# Tuning a helical minibinder against a DUF3263 protein

The surface this binder covers has a patch of alanine, tyrosine and histidine side chains, bordered by charged residues and a helix rich in arginine. It belongs to a DUF3263 domain-containing protein from Amnibacterium flavum, and the binder is a helical miniprotein of 92 residues.

Target sequence: MEDMLPPEELSLLTFQDTHPQHRGAKEAAIRTRFGIGSARFYQRVHSLVRRPDVVAEYPQLAFRILRLEESAEHRREERSRMRRVA

Starting binder: PTREERRERALEHLGEIDRILEEAEGADEERKRKLAWRAYYHASDAAHNAFSTPAEARTQTFGLFYLALKGEADVVLRDAREFARELREHLA

A model of the two together, with the target as the first chain:
């Protein structure tokens, strides 16, 4: 399956897997290497970890990201509930 | 709400992002962290109005959320500008 994943997407996953911590140098490297901002980079990684083949190859990365997505959804639901009261 | 009402709501939130970015000029680090979270929440609301499903909206704003959670306020604010530009193009 890795040889069927487009090269750009494989590069994104490989880069995230080898550079898991976000720091200033990583932001610049992302722009230089991929031509995008950090938020777009993580959005694309998030899209990729929804694929079963990516989960199989990068399970720790995939589950970490999916747990964070659940947290974001929970925060949004709580915020929407509070806005309805106001 | 209608498609046009959702588009208008999304654009209103993007306008709030623009105002947040202006306020962030000269702000100290603590203030920038608060502004970054506010920018993320407006981006999330804009995306939920602009995209067909909540799952797509979450995907489109995941990067800003992750960076805000990590305390990268300057990156969030900078990338929120790019987000707003891109979403406006999507809505055009």
């Amino acid at each position: 399956m890795e040889d069927m994943l487009p090269p750009e997407e494989l590069s994104l996953l490989t880069f995230q897997d080898t550079h898991p911590q976000h720091r200033g140098a990583k932001e610049a490297a992302i722009r230089t290497r991929f031509g995008i901002g950090s938020a777009r980079f993580y959005q694309r990684v998030h899209s990729l970890v929804r694929r079963p083949d990516v989960v199989a190859e990068y399970p720790q990365l995939a589950f970490r990201i999916l747990r964070l997505e659940e947290s974001a959804e929970h925060r949004r639901e709580e915020r929407s509930r509070m806005r309805r009261v106001a | 709400p209608t498609r046009e009402e959702r588009r208008e709501r999304a654009l209103e939130h993007l306008g709030e992002i623009d105002r947040i970015l202006e306020e962030a000029e000269g702000a100290d680090e603590e203030r920038k962290r608060k502004l970054a979270w506010r920018a993320y929440y407006h981006a999330s609301d804009a995306a939920h109005n602009a995209f067909s499903t909540p799952a797509e909206a979450r995907t489109q704003t995941f990067g800003l959320f992750y960076l805000a959670l990590k305390g990268e306020a300057d990156v969030v604010l900078r990338d929120a500008r790019e987000f707003a530009r891109e979403l406006r193009e999507h809505l055009a």

Each step mutates the best design so far. All structures here are computed, so every effect on binding is a prediction, not a measurement.

## Step 1: Leu64 to Arg, Asp79 to Glu

The binder's Leu64 and Asp79 both rest on target Ala39. Asp79 also forms a salt bridge with target Arg31 and hydrogen bonds to the backbone of Ser38 and Ala39.

The variant is predicted to be a far worse binder than the starting design. It has no reliable pose, perhaps because longer side chains crowd Ala39.

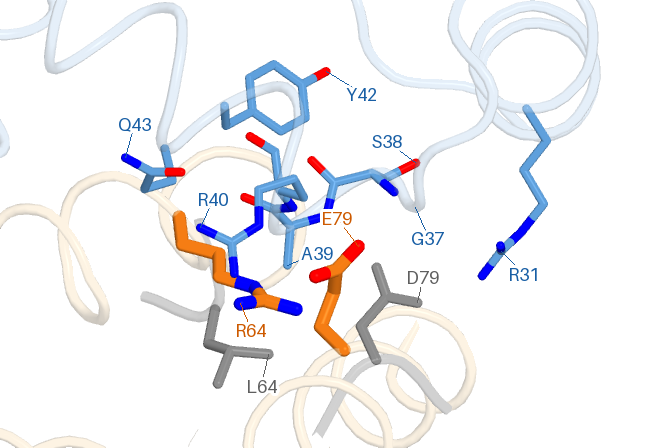
Leu64 to Arg and Asp79 to Glu overlaid on the earlier pose near target Arg31 and Ala39, with old side chains gray, new ones orange and target residues blue. These views use one predicted model apiece and draw its polar contacts as dashes; a bond that most other predictions lack is treated as absent in the text.

## Step 2: Leu67 to Ser, Glu82 to Asn

Leu67 nestles among target His22, Ser38, Ala39 and Tyr42, while Glu82 pairs with target Arg31.

The modeled grip is much looser than before, with no dependable placement. Serine probably leaves the leucine's niche unfilled, and neutral asparagine cannot form a salt bridge.

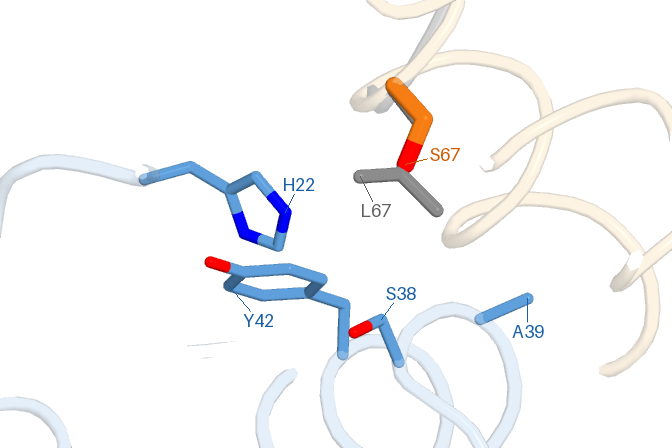
Leu67 to Ser on the earlier pose, beside target His22 and Tyr42.

## Step 3: Ser44 to Lys, Asp45 to Gly, Leu67 to Lys

Ser44 hydrogen bonds to target Arg76, Asp45 pairs with target Arg76, Arg79 and Arg83, and Leu67 fills its niche.

The prediction classes this mutant as strongly affinity-reducing. No convincing complex emerges. Adding positive charge beside arginines and burying a lysine are both plausible costs.

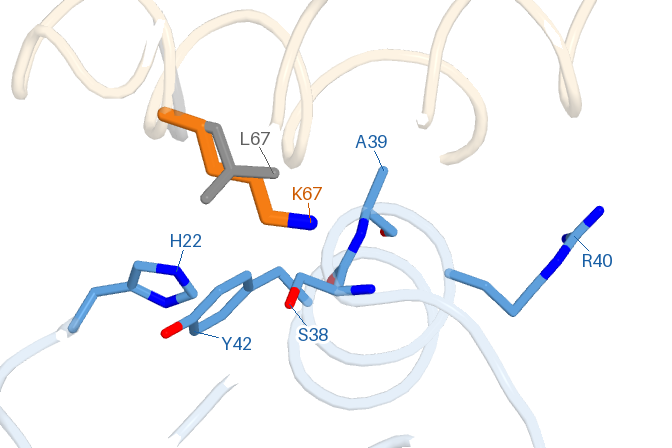
Leu67 to Lys on the earlier pose, near target Ala39 and Tyr42.

## Step 4: His48 to Trp, Phe62 to Gln, Asp79 to Gln

His48 leans on target Arg76, and Phe62 on target Tyr42, His46, Ile65 and Leu68. Asp79 holds target Arg31 and the backbone around Ala39.

This variant is expected to associate far less readily, and its position is uncertain. Losing a well-surrounded aromatic ring may matter, though the mutations cannot be separated.

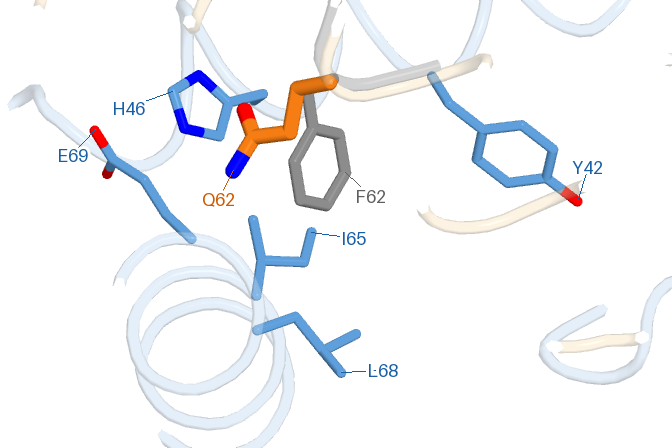
Phe62 to Gln on the earlier pose, among target Tyr42, His46 and Leu68.

## Step 5: Tyr66 to Lys, Val75 to Ile

Tyr66 lies against target Tyr42 and Leu68, and Val75 against target Glu27.

In the model, the pair seems to hurt binding badly, leaving no clear pose. Isoleucine adds little bulk, so placing a charge against hydrophobic neighbors at position 66 is the likelier problem.

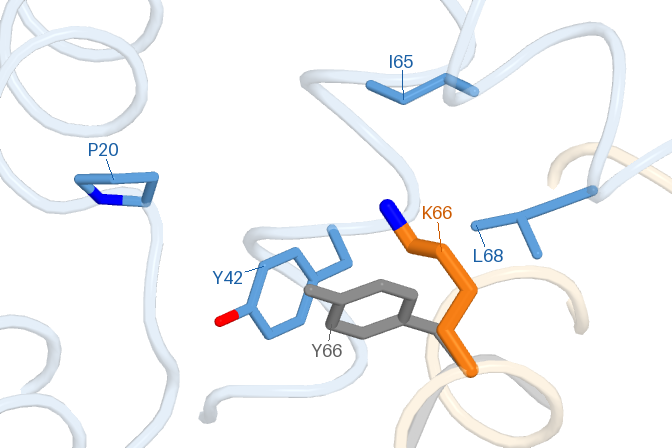
Tyr66 to Lys on the earlier pose, facing target Tyr42 and Leu68.

## Step 6: His48 to Gln, Gly63 to His

His48 contacts target Arg76, while Gly63 only grazes target Ala39, Tyr42 and Gln43.

This version is a much weaker predicted binder and cannot be placed reliably. Glycine may allow a close approach that a histidine ring blocks.

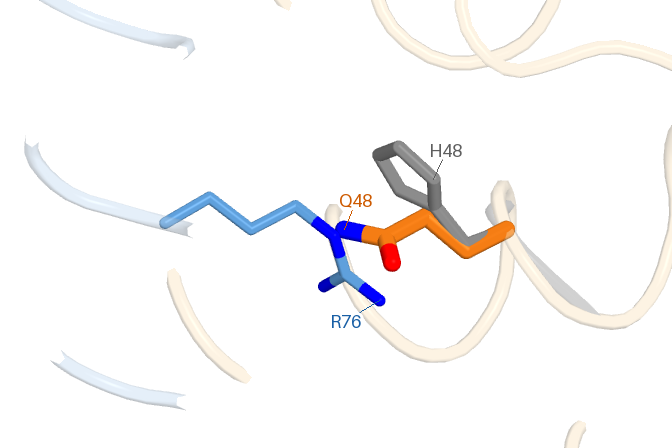
His48 to Gln on the earlier pose, beside target Arg76.

## Step 7: Lys70 to Val, Ala80 to Ser

Neither Lys70, on the binder's third helix, nor Ala80, on its fourth, touches the target consistently.

The variant is predicted to be a better binder and becomes the best design so far. Val70 just brushes target His22, and Ser80 makes no lasting target contact, so the contacts do not explain the gain.

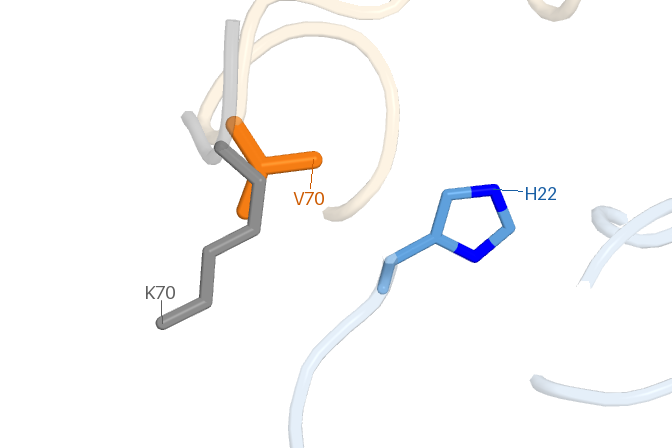
Lys70 to Val near target His22.

## Step 8: Tyr41 to Ala, Arg58 to Tyr

Tyr41 rests on target Arg79, and Arg58 forms salt bridges with target Glu69 and Glu73.

The computed grip is looser than before. Tyr58 hydrogen bonds to Glu73 and lies against target Arg76, but Ala41 falls out of contact, and binder Ser44, Asp45 and His48 lose their links to Arg76. New packing on target Glu69 and Ala72 apparently cannot offset these losses along the binder's second helix.

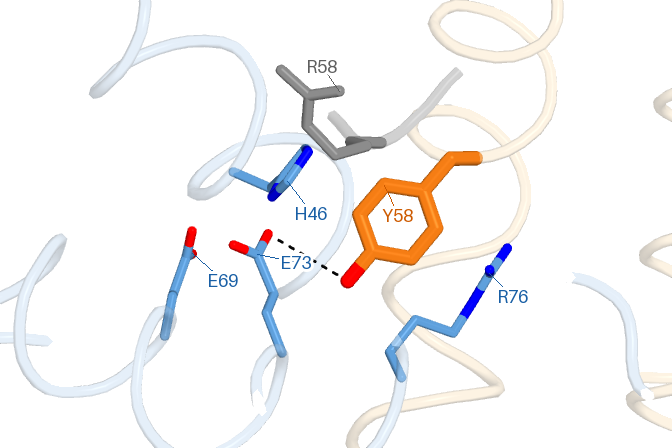
Arg58 to Tyr beside target Glu69, Glu73 and Arg76.

## Step 9: Arg58 to Gln, Val70 to Lys, Asp79 to Asn

Arg58 pairs with target Glu69 and Glu73, and Val70 skims target His22. Asp79 bonds to target Arg31 and the backbone of Ser38 and Ala39.

The prediction classes this mutant as affinity-enhancing, and it is carried forward with Ser80. Gln58 meets target Arg76 through packing and a backbone hydrogen bond, while the restored Lys70 skims His22. Asn79 keeps the backbone bonds and trades Arg31 for a hydrogen bond to target Glu27.

Binder Ser44 and Asp45 release Arg76, but Tyr40 now hydrogen bonds to it. At target Arg79, Tyr41 switches from packing to hydrogen bonding, and Trp37 gains contact. This rearrangement may outweigh the lost salt bridges, though no single mutation can take credit.

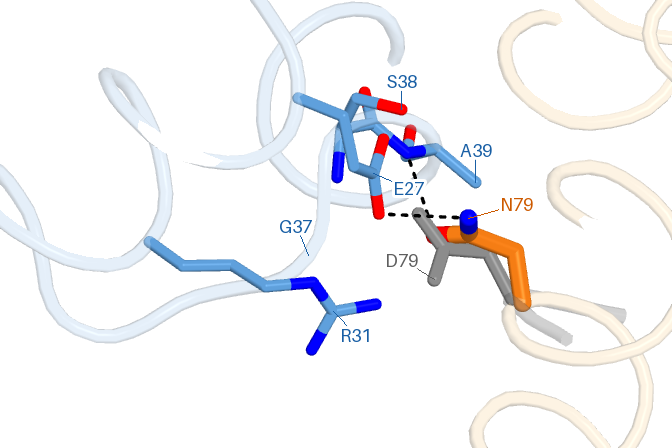
Asp79 to Asn among target Glu27, Arg31, Ser38 and Ala39.

## Step 10: Leu69 to Ile, Arg78 to Gly, Glu82 to Asp

Leu69 covers target Ala72 and Arg75. Arg78 lies against target Arg31 despite their like charges, and Glu82 pairs with that same arginine.

The variant is expected to associate less readily than the best design so far. Asp82 keeps the salt bridge, but Ile69 hardly reaches Arg75 and Gly78 loses contact. The missing packing may cost more than removing the repulsion saves.

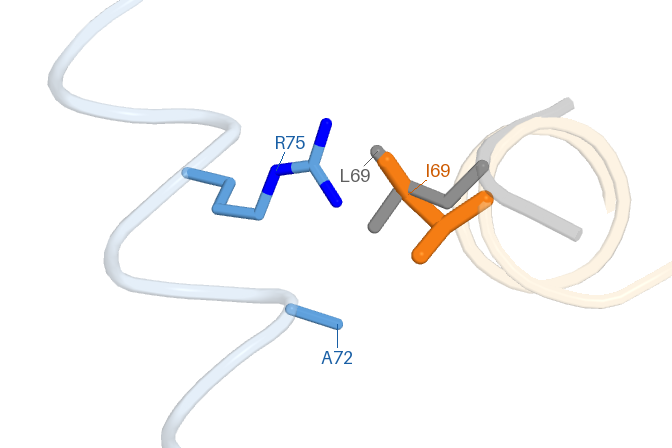
Leu69 to Ile near target Ala72 and Arg75.

## Step 11: Trp37 to Tyr, Phe62 to Tyr

Trp37 leans on target Arg79, and Phe62 sits among target Tyr42, His46, Glu69 and Glu73.

These swaps seem to hurt modeled binding severely. Tyr37 only grazes target Arg83, and Tyr62 loses Glu73. Hydrogen bonds from binder Tyr40, Tyr41 and Gln58 also vanish, suggesting that the new rings shift the fit along the arginine-rich helix.

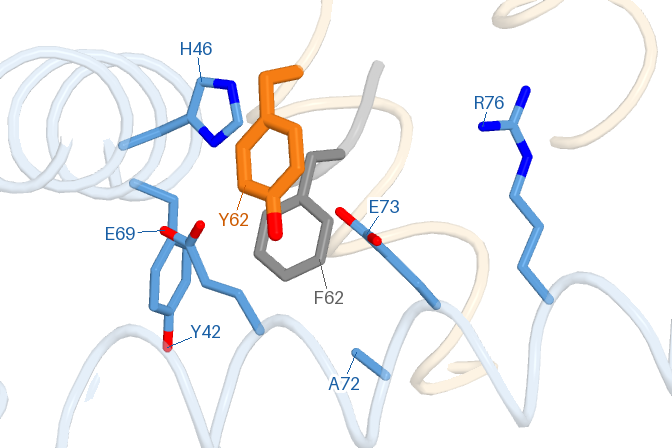
Phe62 to Tyr among target Tyr42, His46 and Glu69.

## Step 12: Tyr41 to Phe, Val75 to Ile

Tyr41 hydrogen bonds to target Arg79 and rests on target Arg83, while Val75 touches target Glu27.

This version is a weaker predicted binder. Both packing contacts survive, but phenylalanine lacks the hydroxyl and the bond to Arg79 is gone. That is the likely cost, although Ile75 may contribute.

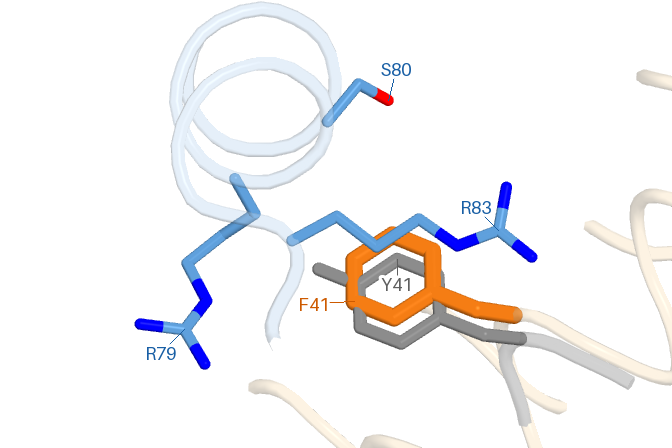
Tyr41 to Phe beside target Arg79 and Arg83.

## Step 13: Trp37 to Tyr, Leu69 to Tyr

Trp37 contacts target Arg79, and Leu69 spans target Ala72 and Arg75.

The variant is predicted to bind far worse than the best design so far. Tyr37 still meets Arg79, but Tyr69 keeps only Arg75. Binder Tyr40 and Thr61 lose hydrogen bonds to target Arg76, and Phe65 leaves Arg79, so the changed ring sizes may disturb their neighbors.

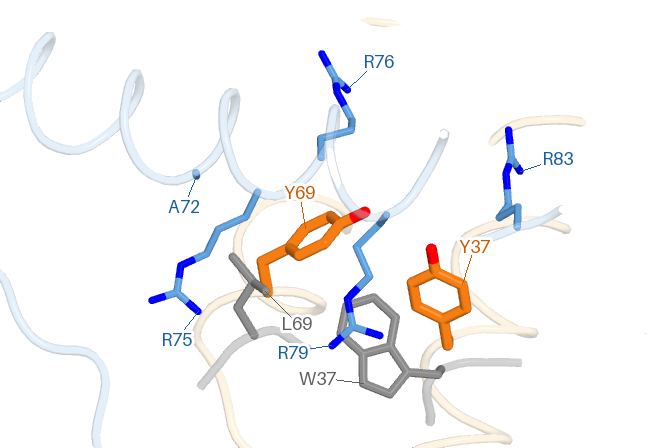
Trp37 to Tyr and Leu69 to Tyr along target Ala72, Arg75 and Arg79.

## Step 14: Thr59 to Gln, Asn79 to Ser

Thr59 rests on target His46. Asn79 hydrogen bonds to target Glu27 and the backbone of Ser38 and Ala39.

The modeled grip loosens. Gln59 retains His46, but Ser79 merely brushes Ala39, probably being too short for those bonds. Elsewhere, binder Arg78 leaves target Arg31, and binder Glu72 meets target His22.

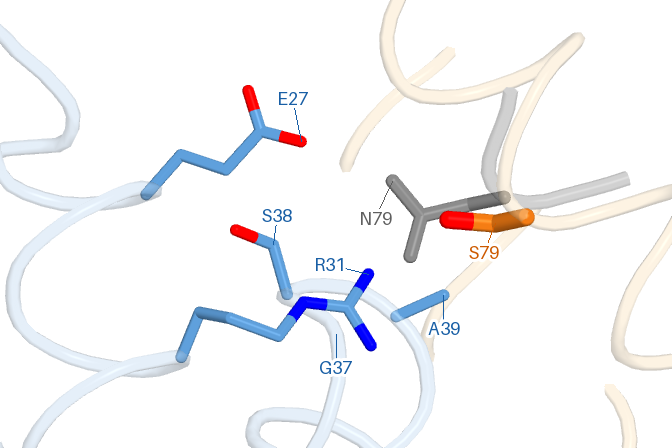
Asn79 to Ser near target Glu27, Ser38 and Ala39.

## Step 15: Gln60 to Leu, Phe65 to Pro

Gln60 hydrogen bonds to target Arg40, and Phe65 lies across target Ala72, Arg75, Arg76 and Arg79.

This mutant is computed to be sharply affinity-reducing, with no trustworthy pose. Proline removes the aromatic ring and probably distorts the binder's third helix, while leucine's side chain cannot hydrogen bond.

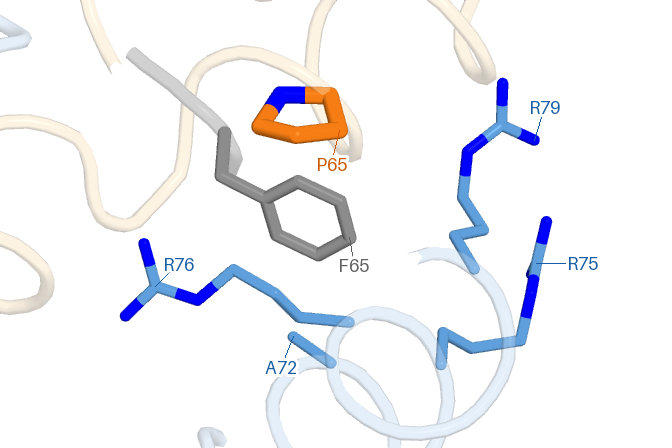
Phe65 to Pro on the earlier pose, facing target Ala72, Arg75, Arg76 and Arg79.

## Step 16: Thr61 to Tyr, Tyr66 to Leu, Arg78 to Met

Thr61 hydrogen bonds to target Arg76, Tyr66 contacts target Tyr42 and Ala72, and Arg78 touches target Arg31.

The variant is expected to associate far less readily, and its placement is unresolved. Crowding at position 61 and the lost ring at 66 could both contribute.

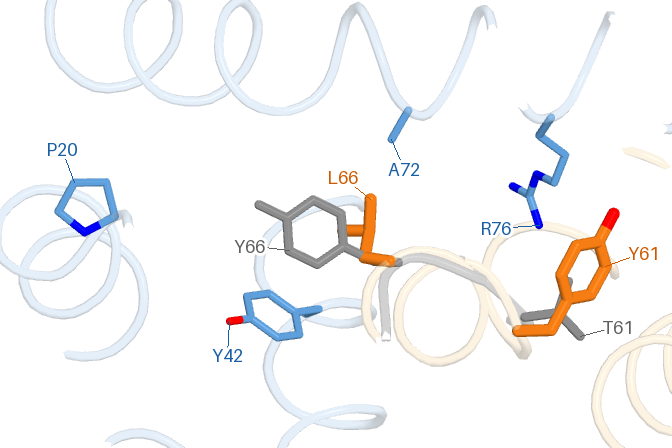
Thr61 to Tyr and Tyr66 to Leu on the earlier pose, near target Tyr42, Ala72 and Arg76.

## The best design and what this target wants

The overall best comes from step 9. It carries Arg58 to Gln, Asp79 to Asn and Ala80 to Ser, and is predicted to bind far better than the start, with a confidently modeled interface.

Final binder: PTREERRERALEHLGEIDRILEEAEGADEERKRKLAWRAYYHASDAAHNAFSTPAEAQTQTFGLFYLALKGEADVVLRNSREFARELREHLA

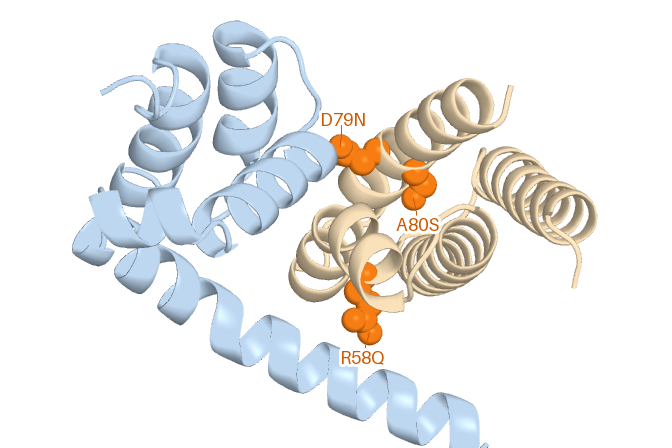
The whole final complex, with the target pale blue, the binder pale orange and side chains that differ from the start as orange spheres.

The predictions favor a hydrophobic face on the binder's third helix: Phe62, Tyr66 and Leu67 around target Tyr42, Leu64 on target Ala39, and Phe65 and Leu69 over target Ala72 and Arg75.

Against target Arg76, Arg79 and Arg83, they favor broad rings and neutral hydrogen bonding groups, supplied by Trp37, Tyr40, Tyr41, Gln58 and Thr61, with Asp45 adding a salt bridge. On the fourth helix, position 79 seems to need a side chain of asparagine or aspartate size to bond with the target backbone, while Glu82 and Glu86 pair with target Arg31 and Arg40.

The models argue against charges in the hydrophobic face, proline in the third helix, and bulk at binder positions 61 and 63. Even swaps between aromatic residues fare poorly. Because every step combines mutations, each preference for a single position remains an inference.